The target was a response regulator from Frisingicoccus sp., possibly a single domain of the full protein.

Target sequence: MKILHLEDDVFKRKKIERILCSAGADHSVWVKNLEDGIICIEEAQNKSEPYDLIISDMYYPLKDGGRETEAGTMLLSILKDKGIDTPVIICSSARLRIPEAYECLWYSENSNWDRQLESLLRKIQEK

Starting nanobody, numbered sequentially along the chain: QVQLQESGGGLVQPGGSLRLSCAASGTSIEDSFMGWYRQAPGKERELVASIAGNNAMAYAESVEGRFTISRDNVKNTLYLQMNSLKPEDTAMYYCRDSDDDSWGQGTQVTVSS

Here is the predicted structure of the unmutated complex.
Amino acid sequence: MKILHLEDDVFKRKKIERILCSAGADHSVWVKNLEDGIICIEEAQNKSEPYDLIISDMYYPLKDGGRETEAGTMLLSILKDKGIDTPVIICSSARLRIPEAYECLWYSENSNWDRQLESLLRKIQEK
Amino acid sequence: QVQLQESGGGLVQPGGSLRLSCAASGTSIEDSFMGWYRQAPGKERELVASIAGNNAMAYAESVEGRFTISRDNVKNTLYLQMNSLKPEDTAMYYCRDSDDDSWGQGTQVTVSS
Repeated sequence: MKILHLEDDVFKRKKIERILCSAGADHSVWVKNLEDGIICIEEAQNKSEPYDLIISDMYYPLKDGGRETEAGTMLLSILKDKGIDTPVIICSSARLRIPEAYECLWYSENSNWDRQLESLLRKIQEK
Repeated sequence: QVQLQESGGGLVQPGGSLRLSCAASGTSIEDSFMGWYRQAPGKERELVASIAGNNAMAYAESVEGRFTISRDNVKNTLYLQMNSLKPEDTAMYYCRDSDDDSWGQGTQVTVSS
């Protein structure tokens, strides 16, 4: 399973990476801004090797060194315009409902987001 | 120069409805990534709802099913329809253009019996 992860927090990135590795994800790419994420998505599409899953935070920079903004929703808007149907999981410390997202996970000590992510990975692999 | 002017706030009883308006100038909301944020006293500002030009949307879970974001491109105005209002919705509501990082001055919503 080929996964792209958009996240600017190194600690959260490492927690998610551990879950991906334990689920047997053999090709994961991490980026910390939206611009680099879009470049990765376009390169994969051009090679006919699209990502199977995108995992994104909600707030992170559009480009390296930029201010944090609502990049998660912007990602979804861009994918919609490009007709790219790759499932996107938004994993955020805010509790959100986003129609274009495959799923929203609440990243909190008070939630089972990690077990939910494992379950989603298994479900997407079976398709 | 982008300017955003909110209106439509006020005092309302629990269960009531309000519609907030944000009149924009110096930008076209049709092409802009627009949103409503709110801040209650002693709390951090939080996203309520956002909308992209292609109608990609996000809502806070706490307002899902009760609030609806929309826009009128002819009037260049962003709306927030707020139904089934609760005391927890009491806050200053701000309009934002995320492309320009512009904010309005806010409109107060107070939900009290």

All structures and binding outcomes described here came from computational prediction, not from measurement.

The first mutant carried M57K in CDR2, and its predicted affinity fell steeply. The binder's Met57 had formed a hydrogen bond through its backbone to target Glu100, whereas lysine only grazed the target loop from Arg97 to Glu100. Around target Glu70, binder Ser50 lost its hydrogen bond and Leu47 its packing, although Ser98 gained a hydrogen bond there. An acidic neighbor might seem to invite a lysine, but no salt bridge formed. The starting design remained the running best.

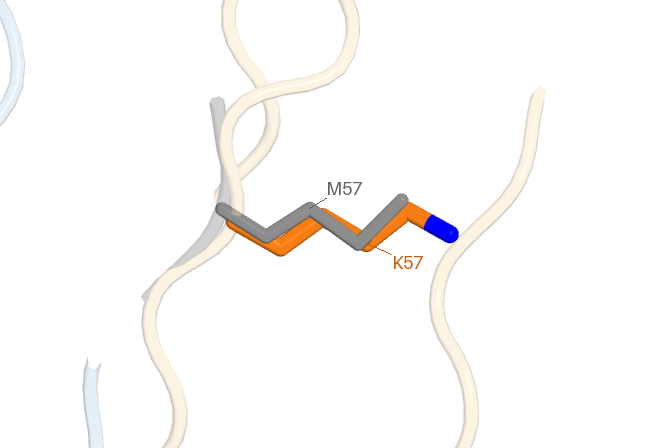
Close-up of M57K, with the old side chain gray and the new one orange; target residues, blue in these views, are too distant to be drawn here. Dashes in these pictures mark polar contacts in a single prediction; the text follows the consensus of the predictions, so the two can differ.

A56Y, also in CDR2, was predicted to weaken binding greatly. The small Ala56 had rested against target Ser77, and tyrosine extended this contact to Leu76, Lys80 and Glu100. New salt bridges joined binder Glu64 to target Arg97 and binder Arg96 to target Glu70. However, the binder's hydrogen bonds from Ser50 to Glu70 and from the Asn54 backbone to Lys80 disappeared. The ring probably found room only by displacing its neighbors, so a broader contact did not mean a better fit.

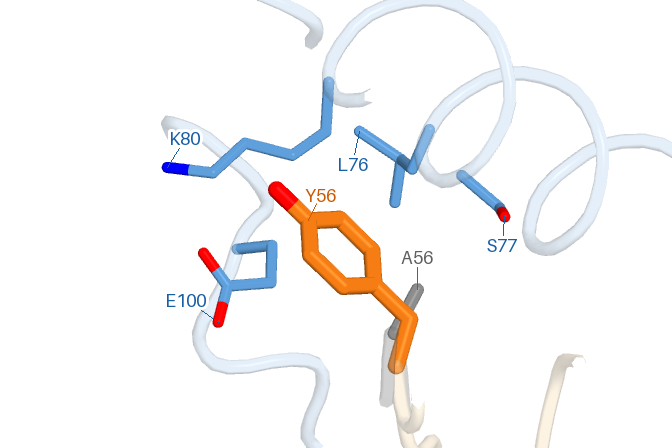
Close-up of A56Y with target Leu76, Ser77, Lys80 and Glu100.

With A58P, the nanobody became a much poorer predicted binder. Ala58 in CDR2 had touched target Ile98, and proline added contacts with target Met58 and Thr73. Meanwhile binder Asn54 gave up its hydrogen bonds and packing with target Ser77, which passed to the adjacent Asn55. Proline restricts the backbone, and this exchange suggested that it had forced CDR2 into a less suitable position.

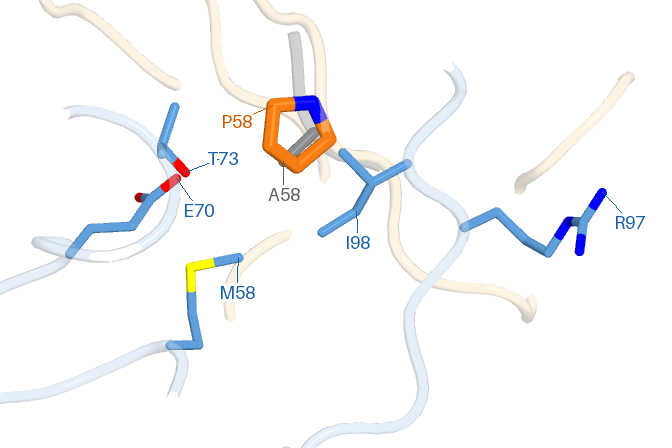
Close-up of A58P with target Met58, Glu70, Thr73, Arg97 and Ile98.

The CDR1 substitution F33P was predicted to be severely damaging. The ring of Phe33 had spanned target Glu70, Thr73 and Met74, but proline reached only Met74. Binder Ser50 switched its hydrogen bond from Glu70 to Thr73, and Asn54 lost its hydrogen bonds to target Ser77. A broad aromatic face suits the nonpolar parts of threonine and methionine, and removing it apparently let CDR2 settle differently.

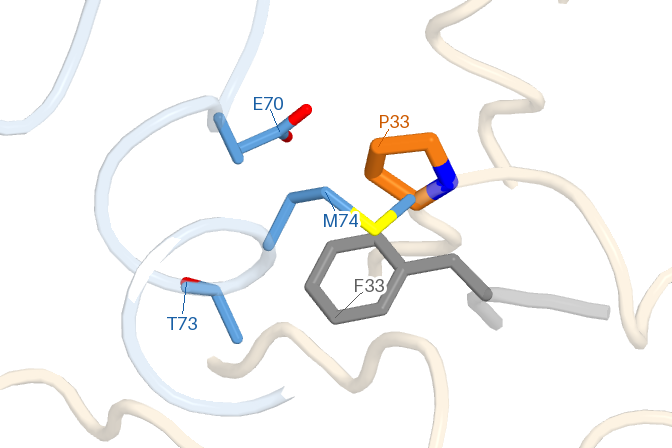
Close-up of F33P with target Glu70, Thr73 and Met74.

Predicted affinity dropped sharply for N54A. In CDR2, Asn54 had made hydrogen bonds to target Ser77, including its backbone, and to Asp81, while its own backbone bonded to Lys80. Alanine merely brushed Ser77. Binder Phe33 also lost contact with target Thr73, and Ser50 its bond to Glu70. An amide can both donate and accept hydrogen bonds and a methyl group can do neither, which likely left this polar stretch of target helix without a partner.

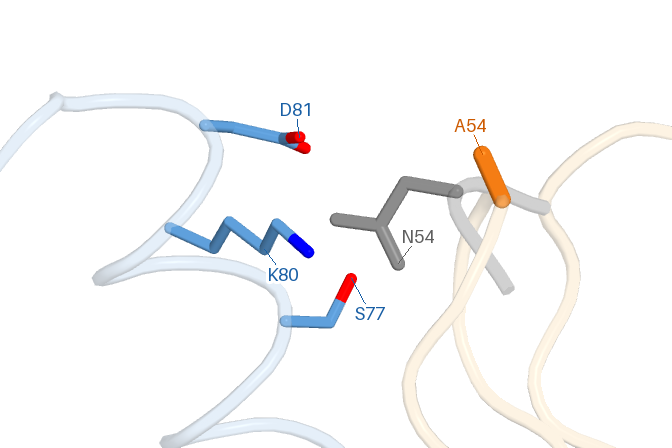
Close-up of N54A with target Ser77, Lys80 and Asp81.

In CDR3, D101K was predicted to diminish binding markedly. Asp101 had lain against target Arg67 and formed a salt bridge with it, whereas lysine held no lasting contact with the target. Binder Arg96 was already close to Arg67, so a further positive charge in this region was plausibly repelled.

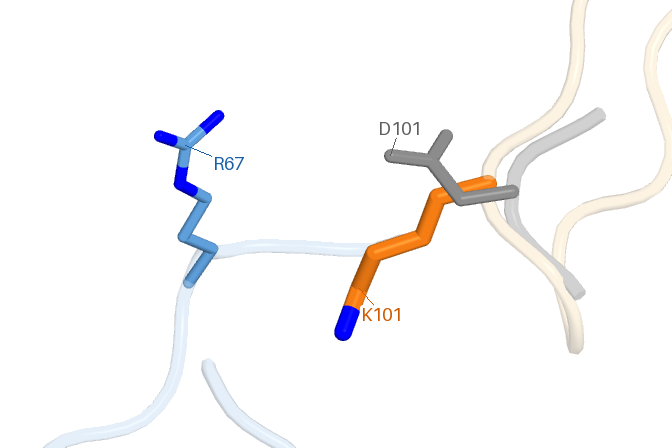
Close-up of D101K with target Arg67.

D101P was predicted to be tolerated, performing about as well as the running best. Proline could not form the salt bridge, but it still leaned against target Arg67. The ion pair therefore seemed dispensable, perhaps because water competes effectively for exposed charges.

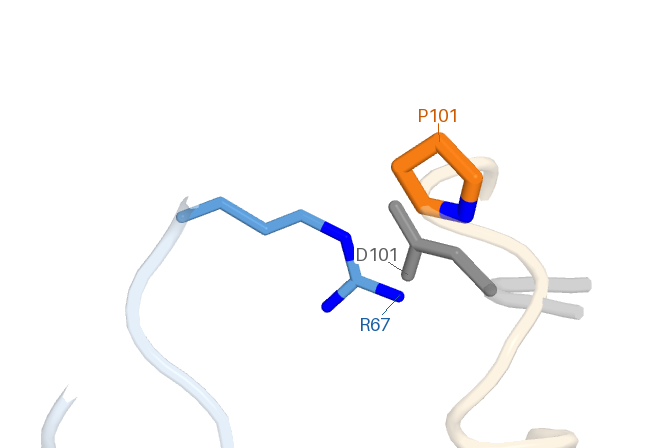
Close-up of D101P with target Arg67.

D101N left predicted affinity essentially unchanged. Asparagine, similar to aspartate in shape but neutral, kept the contact with target Arg67 without the salt bridge. Together, the mutants at this position suggested that introducing a positive charge mattered far more than losing the negative one. The starting design was still the running best.

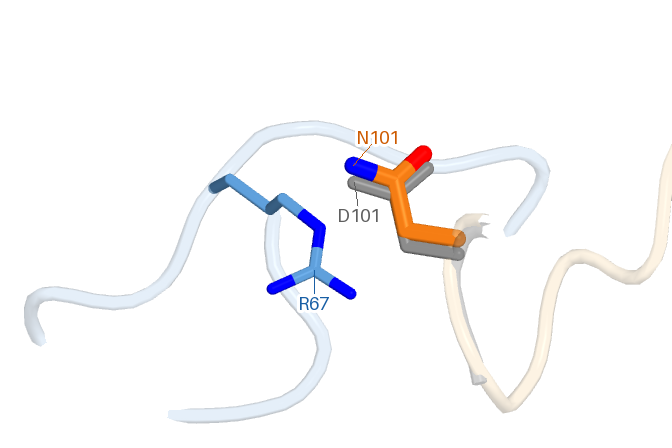
Close-up of D101N with target Arg67.

The N54W mutant was a far poorer predicted binder. Tryptophan maintained no contact with the target, so the bonds of Asn54 to target Ser77, Lys80 and Asp81 were all forfeited. Binder Phe33 also came away from target Glu70 and Thr73. The indole was probably too bulky to present its NH group to this polar site, and its large surface was no replacement for well-placed hydrogen bonds.

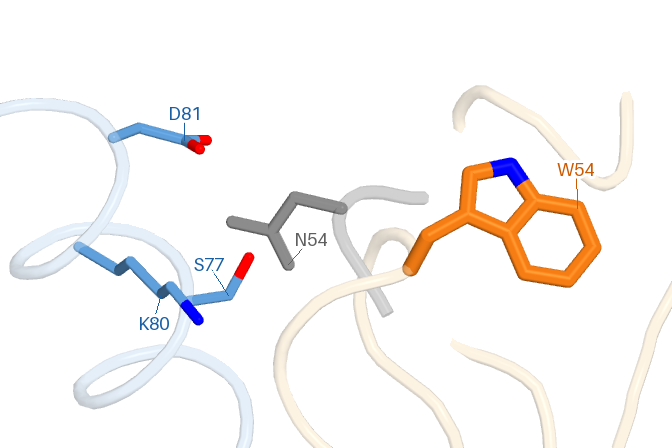
Close-up of N54W with target Ser77, Lys80 and Asp81.

F33A was predicted to weaken binding, though less drastically than proline at the same position. Alanine kept the contact with target Met74 but not those with Glu70 and Thr73. Binder Tyr37 and Ala52 picked up packing against Glu70 and Thr73, respectively, while Ser50 lost its bond to Glu70. Because alanine lacks the backbone constraints of proline, the result pointed to the ring itself as valuable.

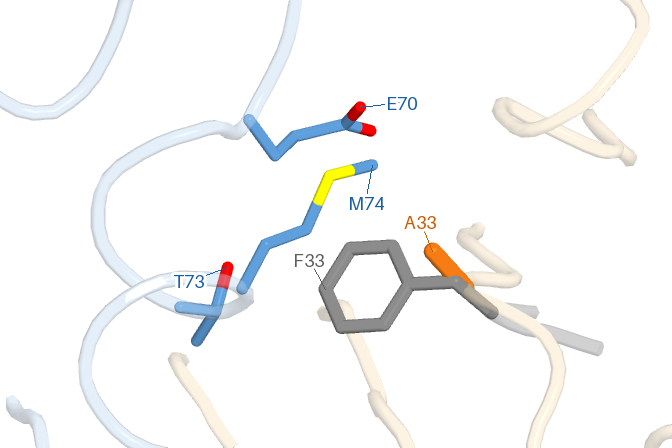
Close-up of F33A with target Glu70, Thr73 and Met74.

Predicted affinity rose with S98I in CDR3. Like serine, the new isoleucine formed a hydrogen bond through its backbone to target Arg67, and it gained no steady side-chain contact. Elsewhere, binder Tyr37 lost its hydrogen bond to target Glu70, Leu47 its packing with the same residue, and Asp101 its packing with Arg67. These contacts did not explain the improvement, although a branched side chain may have steadied the loop. This mutant became the running best, and S98I was carried forward.

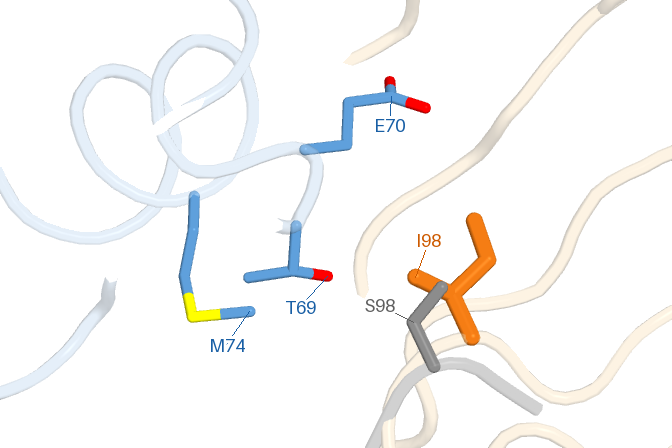
Close-up of S98I with target Thr69, Glu70 and Met74.

On this background, S50P in CDR2 was predicted to be highly damaging. Ser50 had formed a hydrogen bond with target Glu70, but the mutant could not be placed on the target with confidence, so its contacts could not be read. Proline has neither a hydroxyl nor a backbone NH, and it may have both removed that bond and distorted the strand leading into the loop.

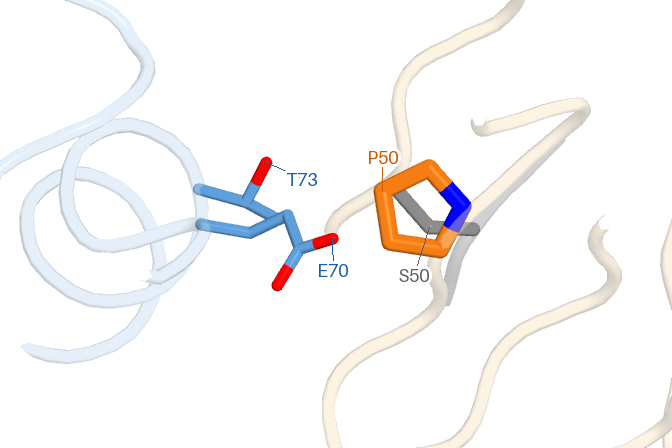
Close-up of S50P with target Glu70 and Thr73.

F33T made a poorer predicted binder than the running best. Of the patch covered by phenylalanine, threonine retained only target Met74. Binder Ile98 now touched target Glu70, and the backbone of binder Asp99 bonded to Arg67, but these gains did not compensate. Proline, alanine and threonine had all left the same reduced footprint, suggesting that this position needed the reach of a large side chain.

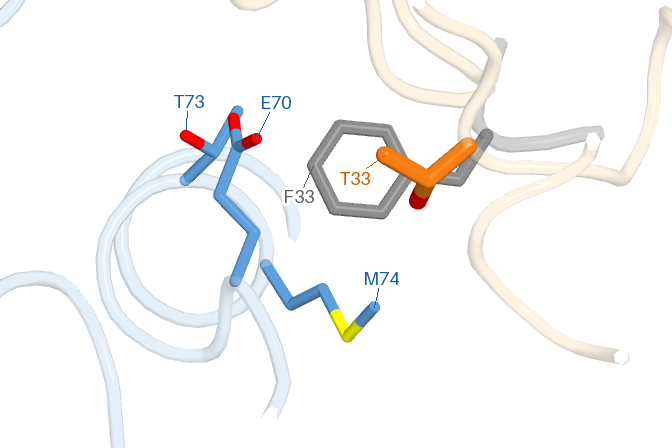
Close-up of F33T with target Glu70, Thr73 and Met74.

N54H was predicted to be tolerated, with no clear gain or loss. Histidine preserved the hydrogen bond to target Asp81 and the backbone bond to Lys80, and it nestled against both residues. It gave up the bonds to target Ser77, but the backbone of binder Gly53 bonded to that serine instead. Unlike alanine or tryptophan, a moderately sized polar ring could apparently do much of the work of the amide. The running best kept Asn54.

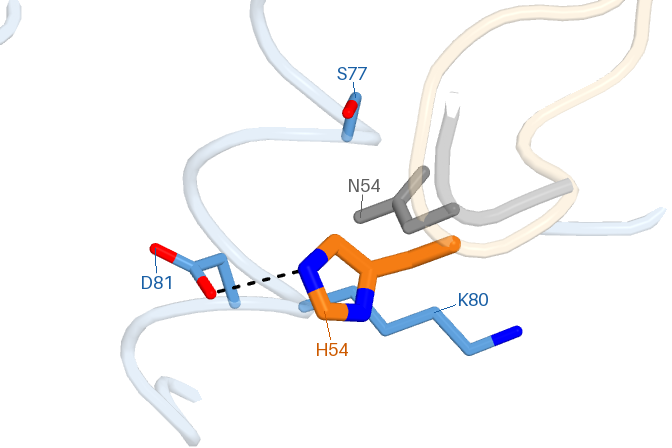
Close-up of N54H with target Ser77, Lys80 and Asp81.

For A56H, predicted affinity fell a long way. Alanine had sat against target Ser77, whereas the histidine mutant yielded no reliable binding arrangement from which to judge contacts. Together with the tyrosine result, this suggested that the space beside the target helix was too tight for a ring.

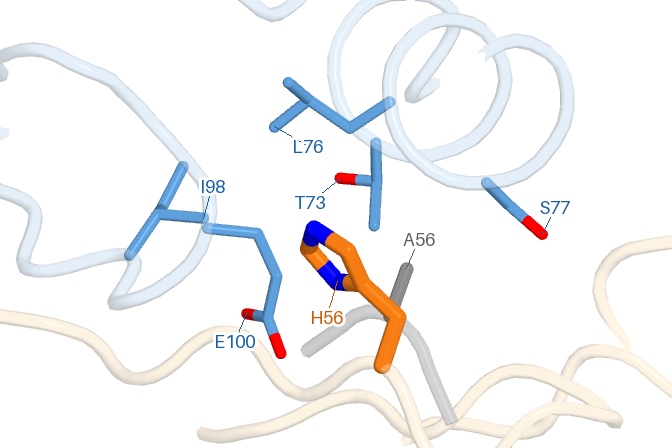
Close-up of A56H with target Thr73, Leu76, Ser77, Ile98 and Glu100.

M57A was predicted to diminish binding. In the running best, binder Met57 only skimmed target Thr73, Ile98, Pro99 and Glu100, and alanine kept faint contact with just Ile98 and Pro99. Such light contacts offered little explanation. Since lysine had also been unfavorable, the long, uncharged methionine may have helped to support the shape of CDR2.

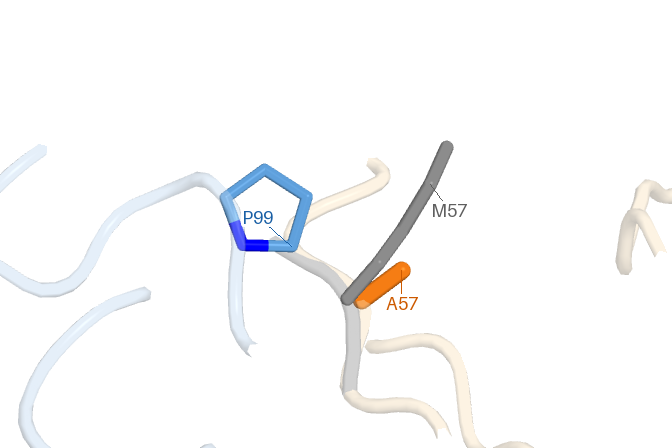
Close-up of M57A with target Pro99.

G53H in CDR2 was predicted to strengthen binding. Gly53 had made no persistent contact with the target, whereas histidine formed a hydrogen bond to target Asp81. The neighboring binder Asn54 lost its packing against Asp81 but kept its hydrogen bonds. An imidazole NH is a good partner for a carboxylate, so the gain probably came from adding a donor while leaving the existing bonds in place. This mutant became the running best.

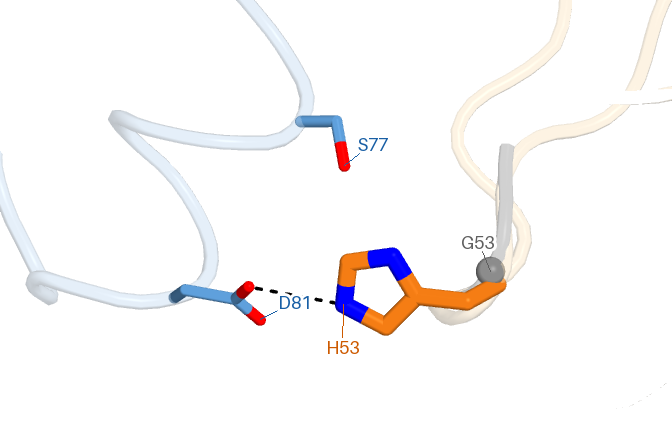
Close-up of G53H with target Ser77 and Asp81.

The best design overall combined S98I and G53H. It was a better predicted binder than the starting nanobody, and its interface was modelled with confidence.

Final sequence: QVQLQESGGGLVQPGGSLRLSCAASGTSIEDSFMGWYRQAPGKERELVASIAHNNAMAYAESVEGRFTISRDNVKNTLYLQMNSLKPEDTAMYYCRDIDDDSWGQGTQVTVSS

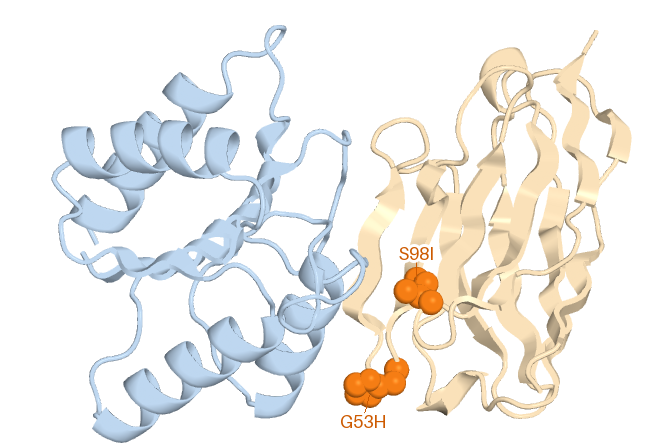
The final complex, with the target pale blue, the binder pale orange and the side chains that differ from the start shown as orange spheres.

Against this target, the predictions favored a binder that covered the surface from target Glu70 to Asp81, mainly with CDR1 and CDR2. Binder position 33 called for a large ring such as phenylalanine across Glu70, Thr73 and Met74, and position 50 for a serine able to bond to Glu70. Toward Ser77, Lys80 and Asp81, the preference was for moderately sized hydrogen-bonding side chains: histidine at binder position 53, and asparagine or histidine at 54. Alanine suited positions 56 and 58, methionine 57 and isoleucine 98, the last two for reasons the contacts left unclear. Binder Tyr59, Glu61 and Glu64 engaged the target loop from Arg95 to Arg97 through backbone hydrogen bonds, packing and the salt bridges of Glu61, although none of them was varied.

The predictions disfavored small side chains at binder position 33, rings at 56, alanine or tryptophan at 54, lysine or alanine at 57, and proline at 33, 50 or 58. Near target Arg67, position 101 accepted an acidic or neutral residue, but lysine was best avoided.